# Mutating a minibinder against adenylyl-sulfate kinase

The target is adenylyl-sulfate kinase.

Target sequence: MILIQFTGLSGSGKTTLAENVRQLLIEKSYKVEVIDGDVYRKTICKDLGFSKEDRCENVRRLFNVGRNFIGADTIVLMSVINPYESLRNELRNHEFVRTVFLDCSISNLIKRDPKGLYKKALLPDHDVNKINNFTGISDVFEVPSKADLVLKTDLETIPFSTHKLYNFILNSLSDLA

Starting binder sequence: QNPARERRMRALKRREDELEARLRELRAAGESDANEAEIEDLEPRLFAVFNRQMRLRSEQRREARRLAQQ

The two are predicted to dock like this:
Amino acid sequence: MILIQFTGLSGSGKTTLAENVRQLLIEKSYKVEVIDGDVYRKTICKDLGFSKEDRCENVRRLFNVGRNFIGADTIVLMSVINPYESLRNELRNHEFVRTVFLDCSISNLIKRDPKGLYKKALLPDHDVNKINNFTGISDVFEVPSKADLVLKTDLETIPFSTHKLYNFILNSLSDLA
Amino acid sequence: QNPARERRMRALKRREDELEARLRELRAAGESDANEAEIEDLEPRLFAVFNRQMRLRSEQRREARRLAQQ
């Protein structure tokens, strides 16, 4: 089976596309597990901060959870920001891993701001409601130099990106077989 | 190392860039029935380019595996 490591800023559509593609895949009788980085931040990753090392360790722990599902004939979708190229390359050394970049401009994310998080990240430093350590604003996001698929989510409609991802997954499963 | 396949990939990339540039223009112009209709016409064309690119990459991977076994 395949593990999809997403990479992309908050609000770029990772969870929405993962859930939509999961629905299409289970209709074809595939087993699918979505690993959401925000959910696991409250459990197996709650001891981790926002340093580069801690952000990379966060993704490694999620990857290790995902590997258990690969052995159980399950497609894994890792819905994580995944900001560092070095960690993405480390995971890419596994032949069942594919990298999907959700490419959405920071200006469009700030404008749309569907969760109100960008507004909070842009607050003045003295504001008690300011979110610090926000990837793409106060923390770095390294644009991938290598991706197996790029979804330009500020250009593509949600159905269009969903079907691209769906077809990419099916084609990747065929290549692995 | 298949020159014909490389030429096809370059042509597909040019086509992709053209279609994406037009979509960006339509998105920047804002919402209208005319813009939405043109977007609905462009997206299947872009999707066909995507599928063709994906097939060519699969062919390239299969050929590389075959040559590595010689």
């Amino acid at each position: 089976m395949i593990l999809i490591q997403f990479t992309g800023l908050s609000g770029s559509g990772k969870t929405t596309l993962a859930e939509n593609v999961r629905q299409l895949l289970i209709e074809k009788s595939y087993k699918v597990e979505v690993i959401d980085g925000d959910v696991y931040r409250k459990t197996i990753c709650k001891d981790l901060g926002f340093s580069k090392e801690d952000r990379c360790e966060n993704v490694r722990r999620l990857f290790n959870v995902g590997r258990n599902f690969i052995g159980a004939d399950t497609i894994v979708l890792m819905s994580v920001i995944n900001p560092y190229e070095s960690l993405r390359n480390e995971l890419r050394n596994h032949e069942f891993v594919r990298t999907v970049f959700l490419d959405c401009s920071i200006s469009n994310l700030i404008k749309r701001d569907p969760k109100g998080l960008y507004k909070k990240a842009l607050l003045p430093d003295h504001d008690v409601n300011k979110i610090n350590n926000f990837t793409g604003i106060s923390d770095v996001f390294e644009v991938p130099s290598k991706a197996d698929l790029v979804l330009k989510t500020d250009l593509e409609t949600i159905p269009f990106s969903t079907h691209k991802l769906y077809n990419f997954i099916l084609n990747s499963l065929s290549d692995l077989a | 190392q298949n020159p014909a396949r490389e030429r096809r990939m370059r042509a597909l990339k040019r086509r992709e860039d053209e279609l994406e540039a037009r979509l960006r223009e339509l998105r920047a112009a804002g919402e209208s029935d005319a813009n939405e209709a043109e977007i609905e016409d462009l997206e299947p064309r872009l999707f066909a380019v995507f599928n063709r690119q994906m097939r060519l990459r699969s062919e390239q991977r299969r050929e590389a595996r075959r040559l590595a076994q010689q």

Every structure described here is computed rather than measured, as is every judgment that a mutation strengthens, weakens or preserves binding.

## Candidate 1: F47Y

At first look, F47Y seems to hurt predicted binding. On the binder's second helix, tyrosine keeps phenylalanine's contacts with target F160, H163 and K164. It also hydrogen-bonds to target N167, while binder N51 loses its bond to that residue. Binder E43 gains a bond to the target's T157 backbone, but the new hydroxyl may be a poor trade overall. The starting design remains the template, the best design so far, on which the next candidate is built.

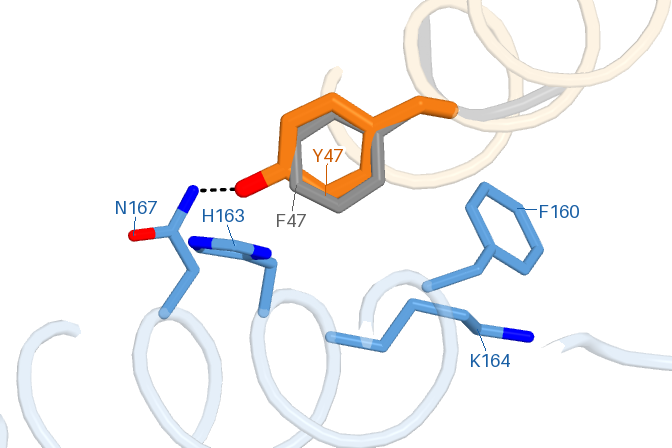
F47Y beside target F160, H163, K164 and N167, with the old side chain gray, the new one orange and target residues blue. Dashes in these pictures mark polar contacts in a single prediction; the text follows the consensus of the predictions, so the two can differ.

## Candidate 2: L23H

Predicted binding after L23H is much weaker. This first-helix position still touches target L155, but binder E20 no longer does. Polar histidine is probably a poorer partner than leucine for that hydrophobic side chain. The template keeps L23.

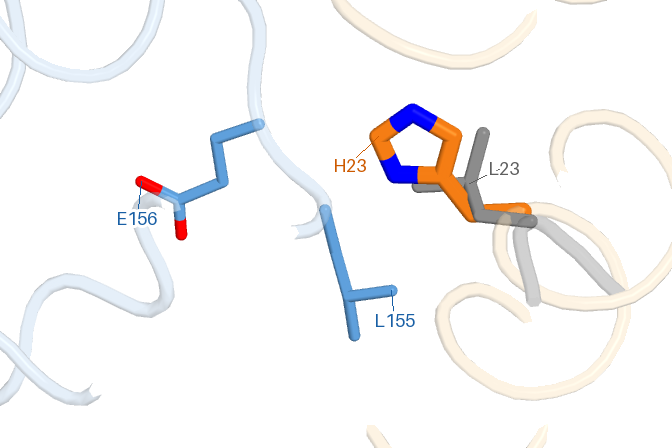
L23H with target L155 and E156.

## Candidate 3: F47M

In this model, F47M appears to leave the binder better at binding the target. Methionine retains the contacts with target F160, H163 and K164, and binder E43 settles against target T157, gaining a hydrogen bond to its backbone. That bond also appears with tyrosine, so methionine's advantage may lie in a flexible, nonpolar chain that leaves binder N51's bond intact. This candidate becomes the template.

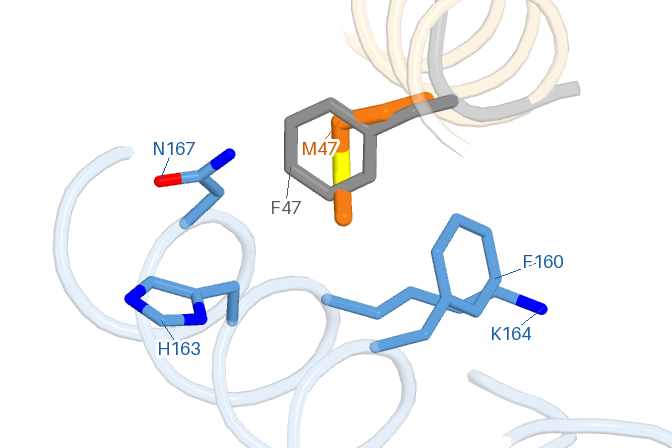
F47M with target F160, H163, K164 and N167.

## Candidate 4: S58E

The modeled complex suggests that S58E loosens binding relative to the template. Serine, late in the binder's second helix, hydrogen-bonds to target N171 and D175, whereas glutamate only grazes target N171 and S174. A new salt bridge from binder R65 to target D175 apparently cannot make up the loss. Serine stays.

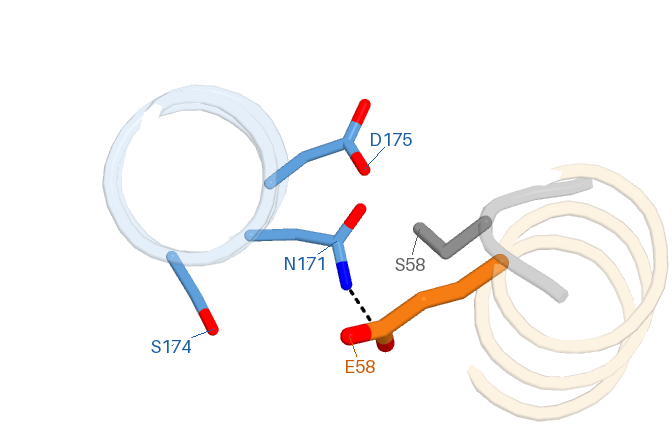
S58E with target N171, S174 and D175.

## Candidate 5: L23F and S58N

Together, L23F and S58N seem to hurt predicted binding badly. Phenylalanine reaches target E156 as well as L155. Asparagine keeps the hydrogen bond to target N171 but merely rests against D175, which gains a salt bridge from binder R65. Binder E43 loses its packing and backbone bond at target T157. Either larger side chain could be shifting the fit, and neither is kept.

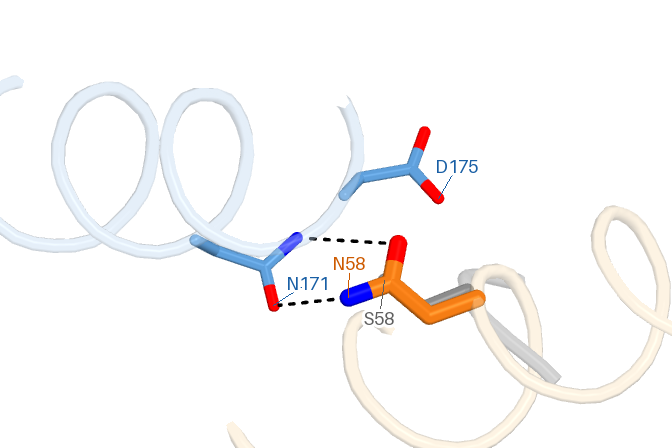
S58N with target N171 and D175.

## Candidate 6: R24K and R27K

Binding after R24K and R27K is predicted to be about the same. Both first-helix lysines lie against target L155 as the arginines do, and K27 preserves the hydrogen bond to its backbone. Binder position 24 no longer brings its positive charge close to target K152, with no evident benefit. The template is unchanged.

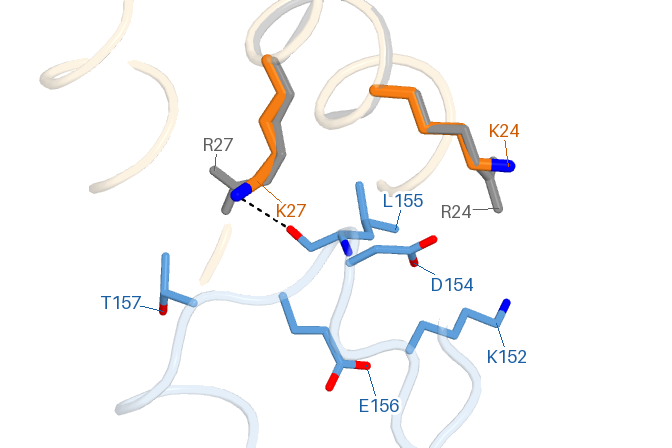
R24K and R27K with target K152, D154, L155, E156 and T157.

## Candidate 7: R27K and P44G

In this model, R27K with P44G appears to make the binder better at binding the target. Lysine again reproduces arginine's contacts with target L155, and neither proline nor glycine at binder position 44 touches the target steadily, so the contacts do not explain the gain. Removing proline might relax the second helix beside binder E43, but P44G is not tested alone. Both mutations enter the template.

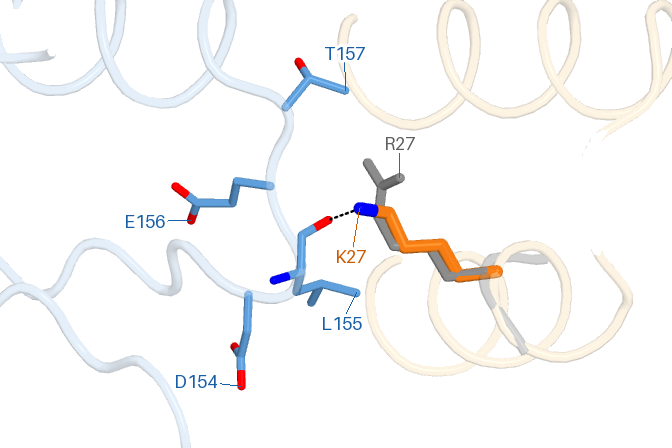
R27K with target D154, L155, E156 and T157.

## Candidate 8: F50Y and S58E

The modeled complex suggests that F50Y with S58E greatly loosens binding. In the middle of the second helix, tyrosine keeps phenylalanine's contacts with target L149 and K164, but binder M54 loses touch with target F168. Glutamate replaces serine's hydrogen bonds with a negative charge near target D175. Repulsion plausibly contributes, though tyrosine may share the blame. Both mutations are dropped.

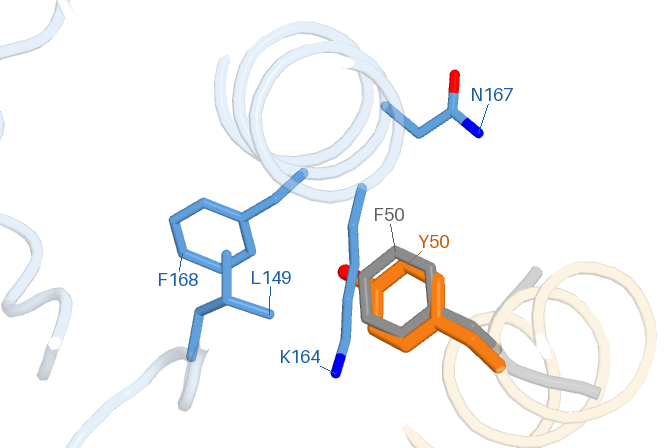
F50Y with target L149, K164, N167 and F168.

## Candidate 9: N35V and E40R

On a quick look, N35V and E40R seem neutral for predicted binding. Neither second-helix position has a lasting contact with the target before or after, which probably explains why such different chemistry is tolerated. The template stands.

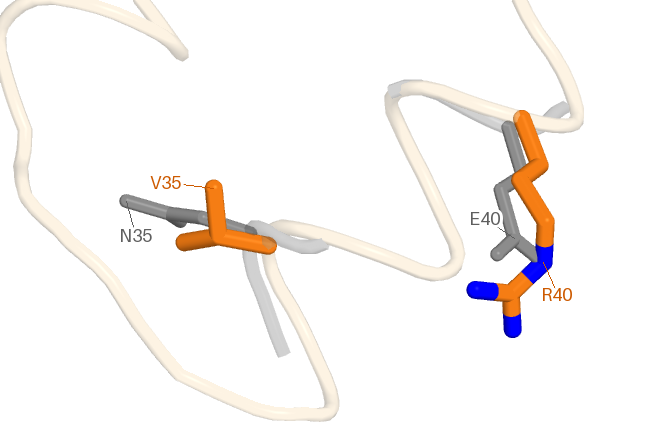
N35V and E40R, with no target residue close enough to draw.

## Candidate 10: M54H

Predicted binding after M54H is far weaker. Methionine on the second helix spans target N167, F168 and N171, while histidine reaches only N171. Binder F50 picks up target F168, but the hydrogen bonds from binder N51 to target N167 and from binder S58 to target N171 disappear. A rigid polar ring seems unable to fill the space as methionine does. The template keeps M54.

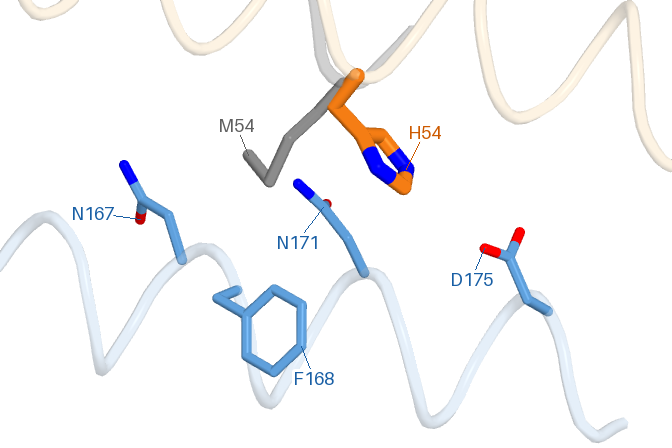
M54H with target N167, F168, N171 and D175.

## Candidate 11: E43Q and F50Y

In this model, E43Q with F50Y appears to leave the binder much worse at binding the target. Glutamine gives up glutamate's hold on target T157 and F160, bonding instead to the target's L155 backbone. Tyrosine leaves target L149 and hydrogen-bonds to the backbone of target K164. Binder M54 also loses target N167, and binder S58 its bond to target N171. The new bonds seem to come with a poorer overall fit, for which either mutation could be responsible. Neither is retained.

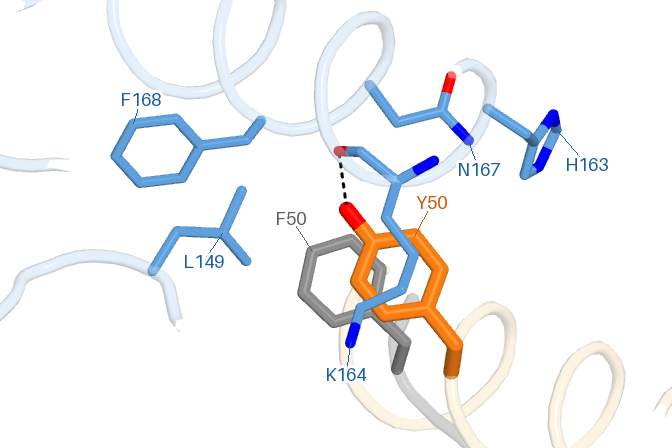
F50Y with target L149, H163, K164, N167 and F168.

## Candidate 12: R52E

The modeled complex suggests that R52E leaves binding essentially unchanged. Although it sits between interface residues on the second helix, binder position 52 makes no sustained target contact with either charge. The template keeps arginine.

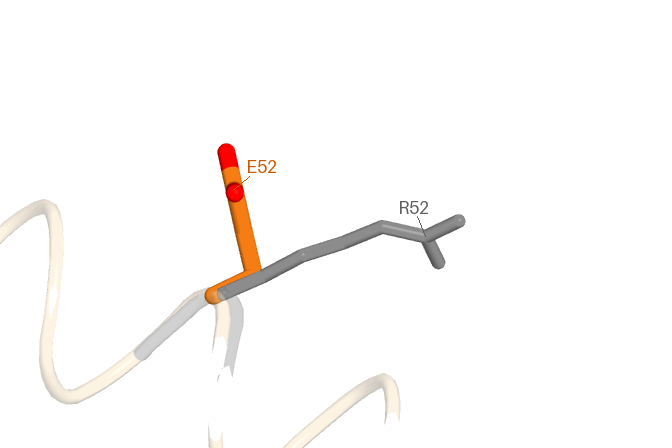
R52E, with no target residue near enough to show.

## Candidate 13: K27L and E43D

At a glance, K27L and E43D seem to hurt predicted binding severely. Leucine only brushes target L155 and cannot form lysine's hydrogen bond to its backbone. Aspartate still touches target F160 but loses the hold on T157, perhaps because it is shorter than glutamate. Both helices thus lose bonds to the same target loop, and the two effects cannot be separated. The template is unchanged.

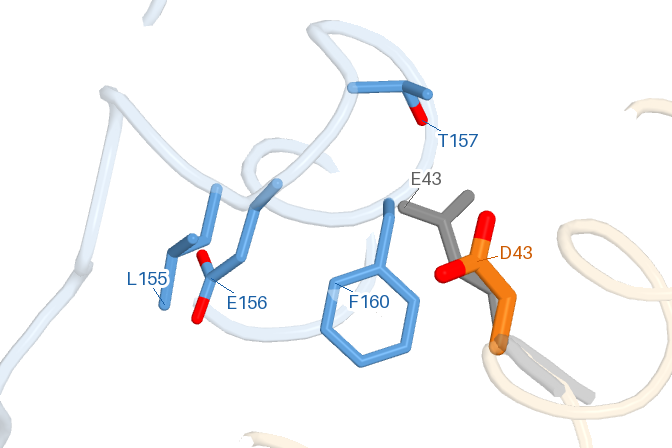
E43D with target L155, E156, T157 and F160.

## Candidate 14: E43A and R65S

Binding after E43A and R65S is predicted to be much weaker. Alanine remains against target F160 but has no side-chain group to bond with T157. Serine, near the end of the second helix, loses arginine's glancing contact with target D175. The lost hydrogen bonds look like the larger cost, although this pair cannot establish that. Both mutations are discarded.

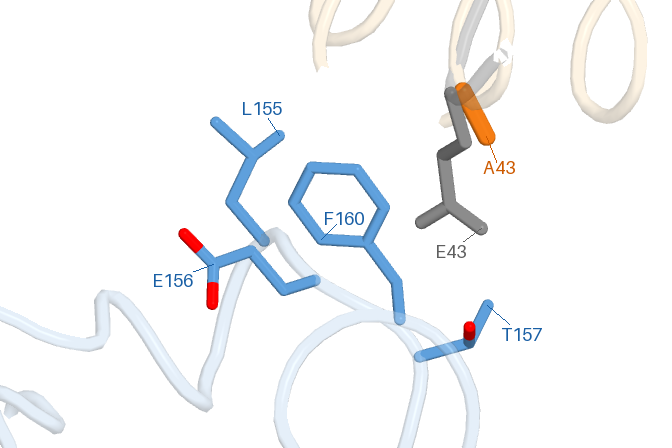
E43A with target L155, E156, T157 and F160.

## Candidate 15: E40R and V49I

In this model, E40R with V49I appears to leave the binder no better or worse at binding the target. Neither second-helix position engages the target steadily, so the reversed charge and extra carbon probably have little to act on. The template stands.

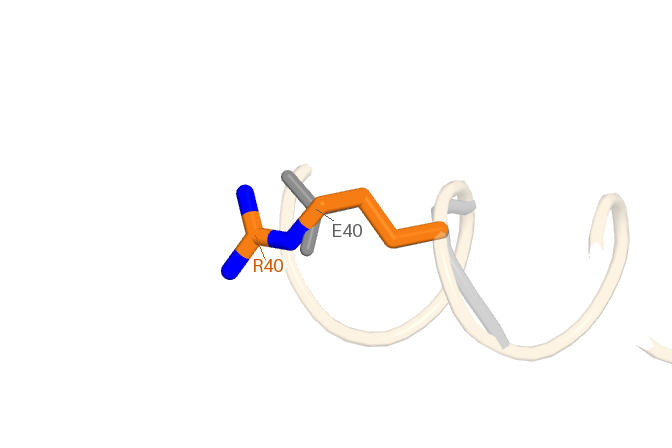
E40R, with no target residue within drawing range.

## Candidate 16: E40R

The modeled complex suggests that E40R alone does not appreciably change binding. Binder position 40 again has no stable target contact, and this result makes it unlikely that opposing effects cancel in the earlier E40R pairs. Glutamate stays.

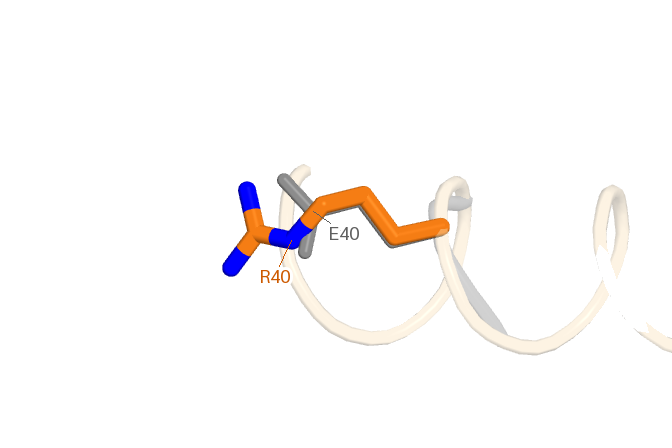
E40R, with no target residue close enough to appear.

## Candidate 17: M47Q

On first inspection, M47Q seems to hurt predicted binding sharply. Glutamine keeps methionine's contact with target F160 but loses H163 and K164, and binder N51's bond to target N167 breaks. Since the two side chains are similar in length and flexibility, polarity is the likely problem, as it may be with tyrosine. The template keeps methionine.

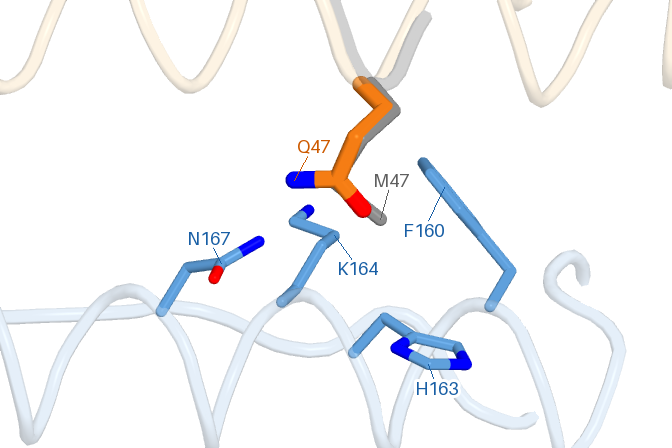
M47Q with target F160, H163, K164 and N167.

## Candidate 18: V49I and R52E

Predicted binding after V49I and R52E is about the same. Both second-helix positions remain without regular target contact, consistent with their earlier results. Neither mutation is adopted.

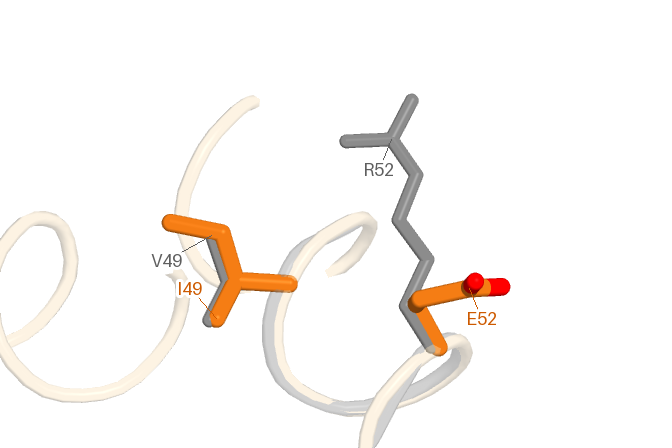
V49I and R52E, with no target residue near enough to draw.

## The resulting design

The best design overall is candidate 7, carrying R27K, P44G and F47M. It is predicted to bind far better than the starting design, with a confidently modeled interface.

Final binder sequence: QNPARERRMRALKRREDELEARLRELKAAGESDANEAEIEDLEGRLMAVFNRQMRLRSEQRREARRLAQQ

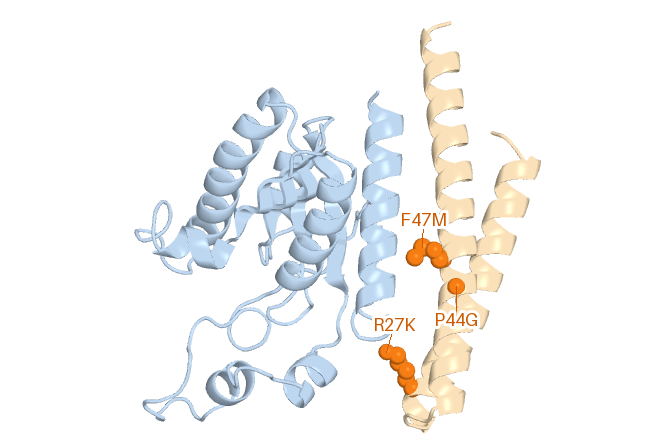
The whole final complex, with the target pale blue, the binder pale orange and side chains that differ from the start as orange spheres.

## What the target wants from a binder

Along the target helix running from F160 to D175, the predictions favor a nonpolar core of binder L46, M47, F50 and M54, which also reaches target L149. Methionine does best among the residues tried at position 47 and outperforms histidine at 54. Tyrosine at 50 fares poorly, though it is only tested in pairs. Polar binder residues complete this face: N51 bonds to target N167, small S58 bonds to target N171 and D175, and R61 forms a salt bridge with D175.

At the target's L155 to T157 loop, the predictions favor leucine at binder position 23, a long hydrogen-bond donor such as lysine or arginine at 27, and glutamate at 43, although every replacement of E43 comes with a second mutation. Binder E20 adds a salt bridge to nearby target K152, and glycine at 44 is favored in combination with K27. Binder positions 35, 40, 49 and 52 tolerate the changes tried but offer no predicted gain.

The predictions argue against polar side chains at the binder's nonpolar contacts, an acidic residue at position 58 beside target D175, and mutations that break the hydrogen bonds to the target loop.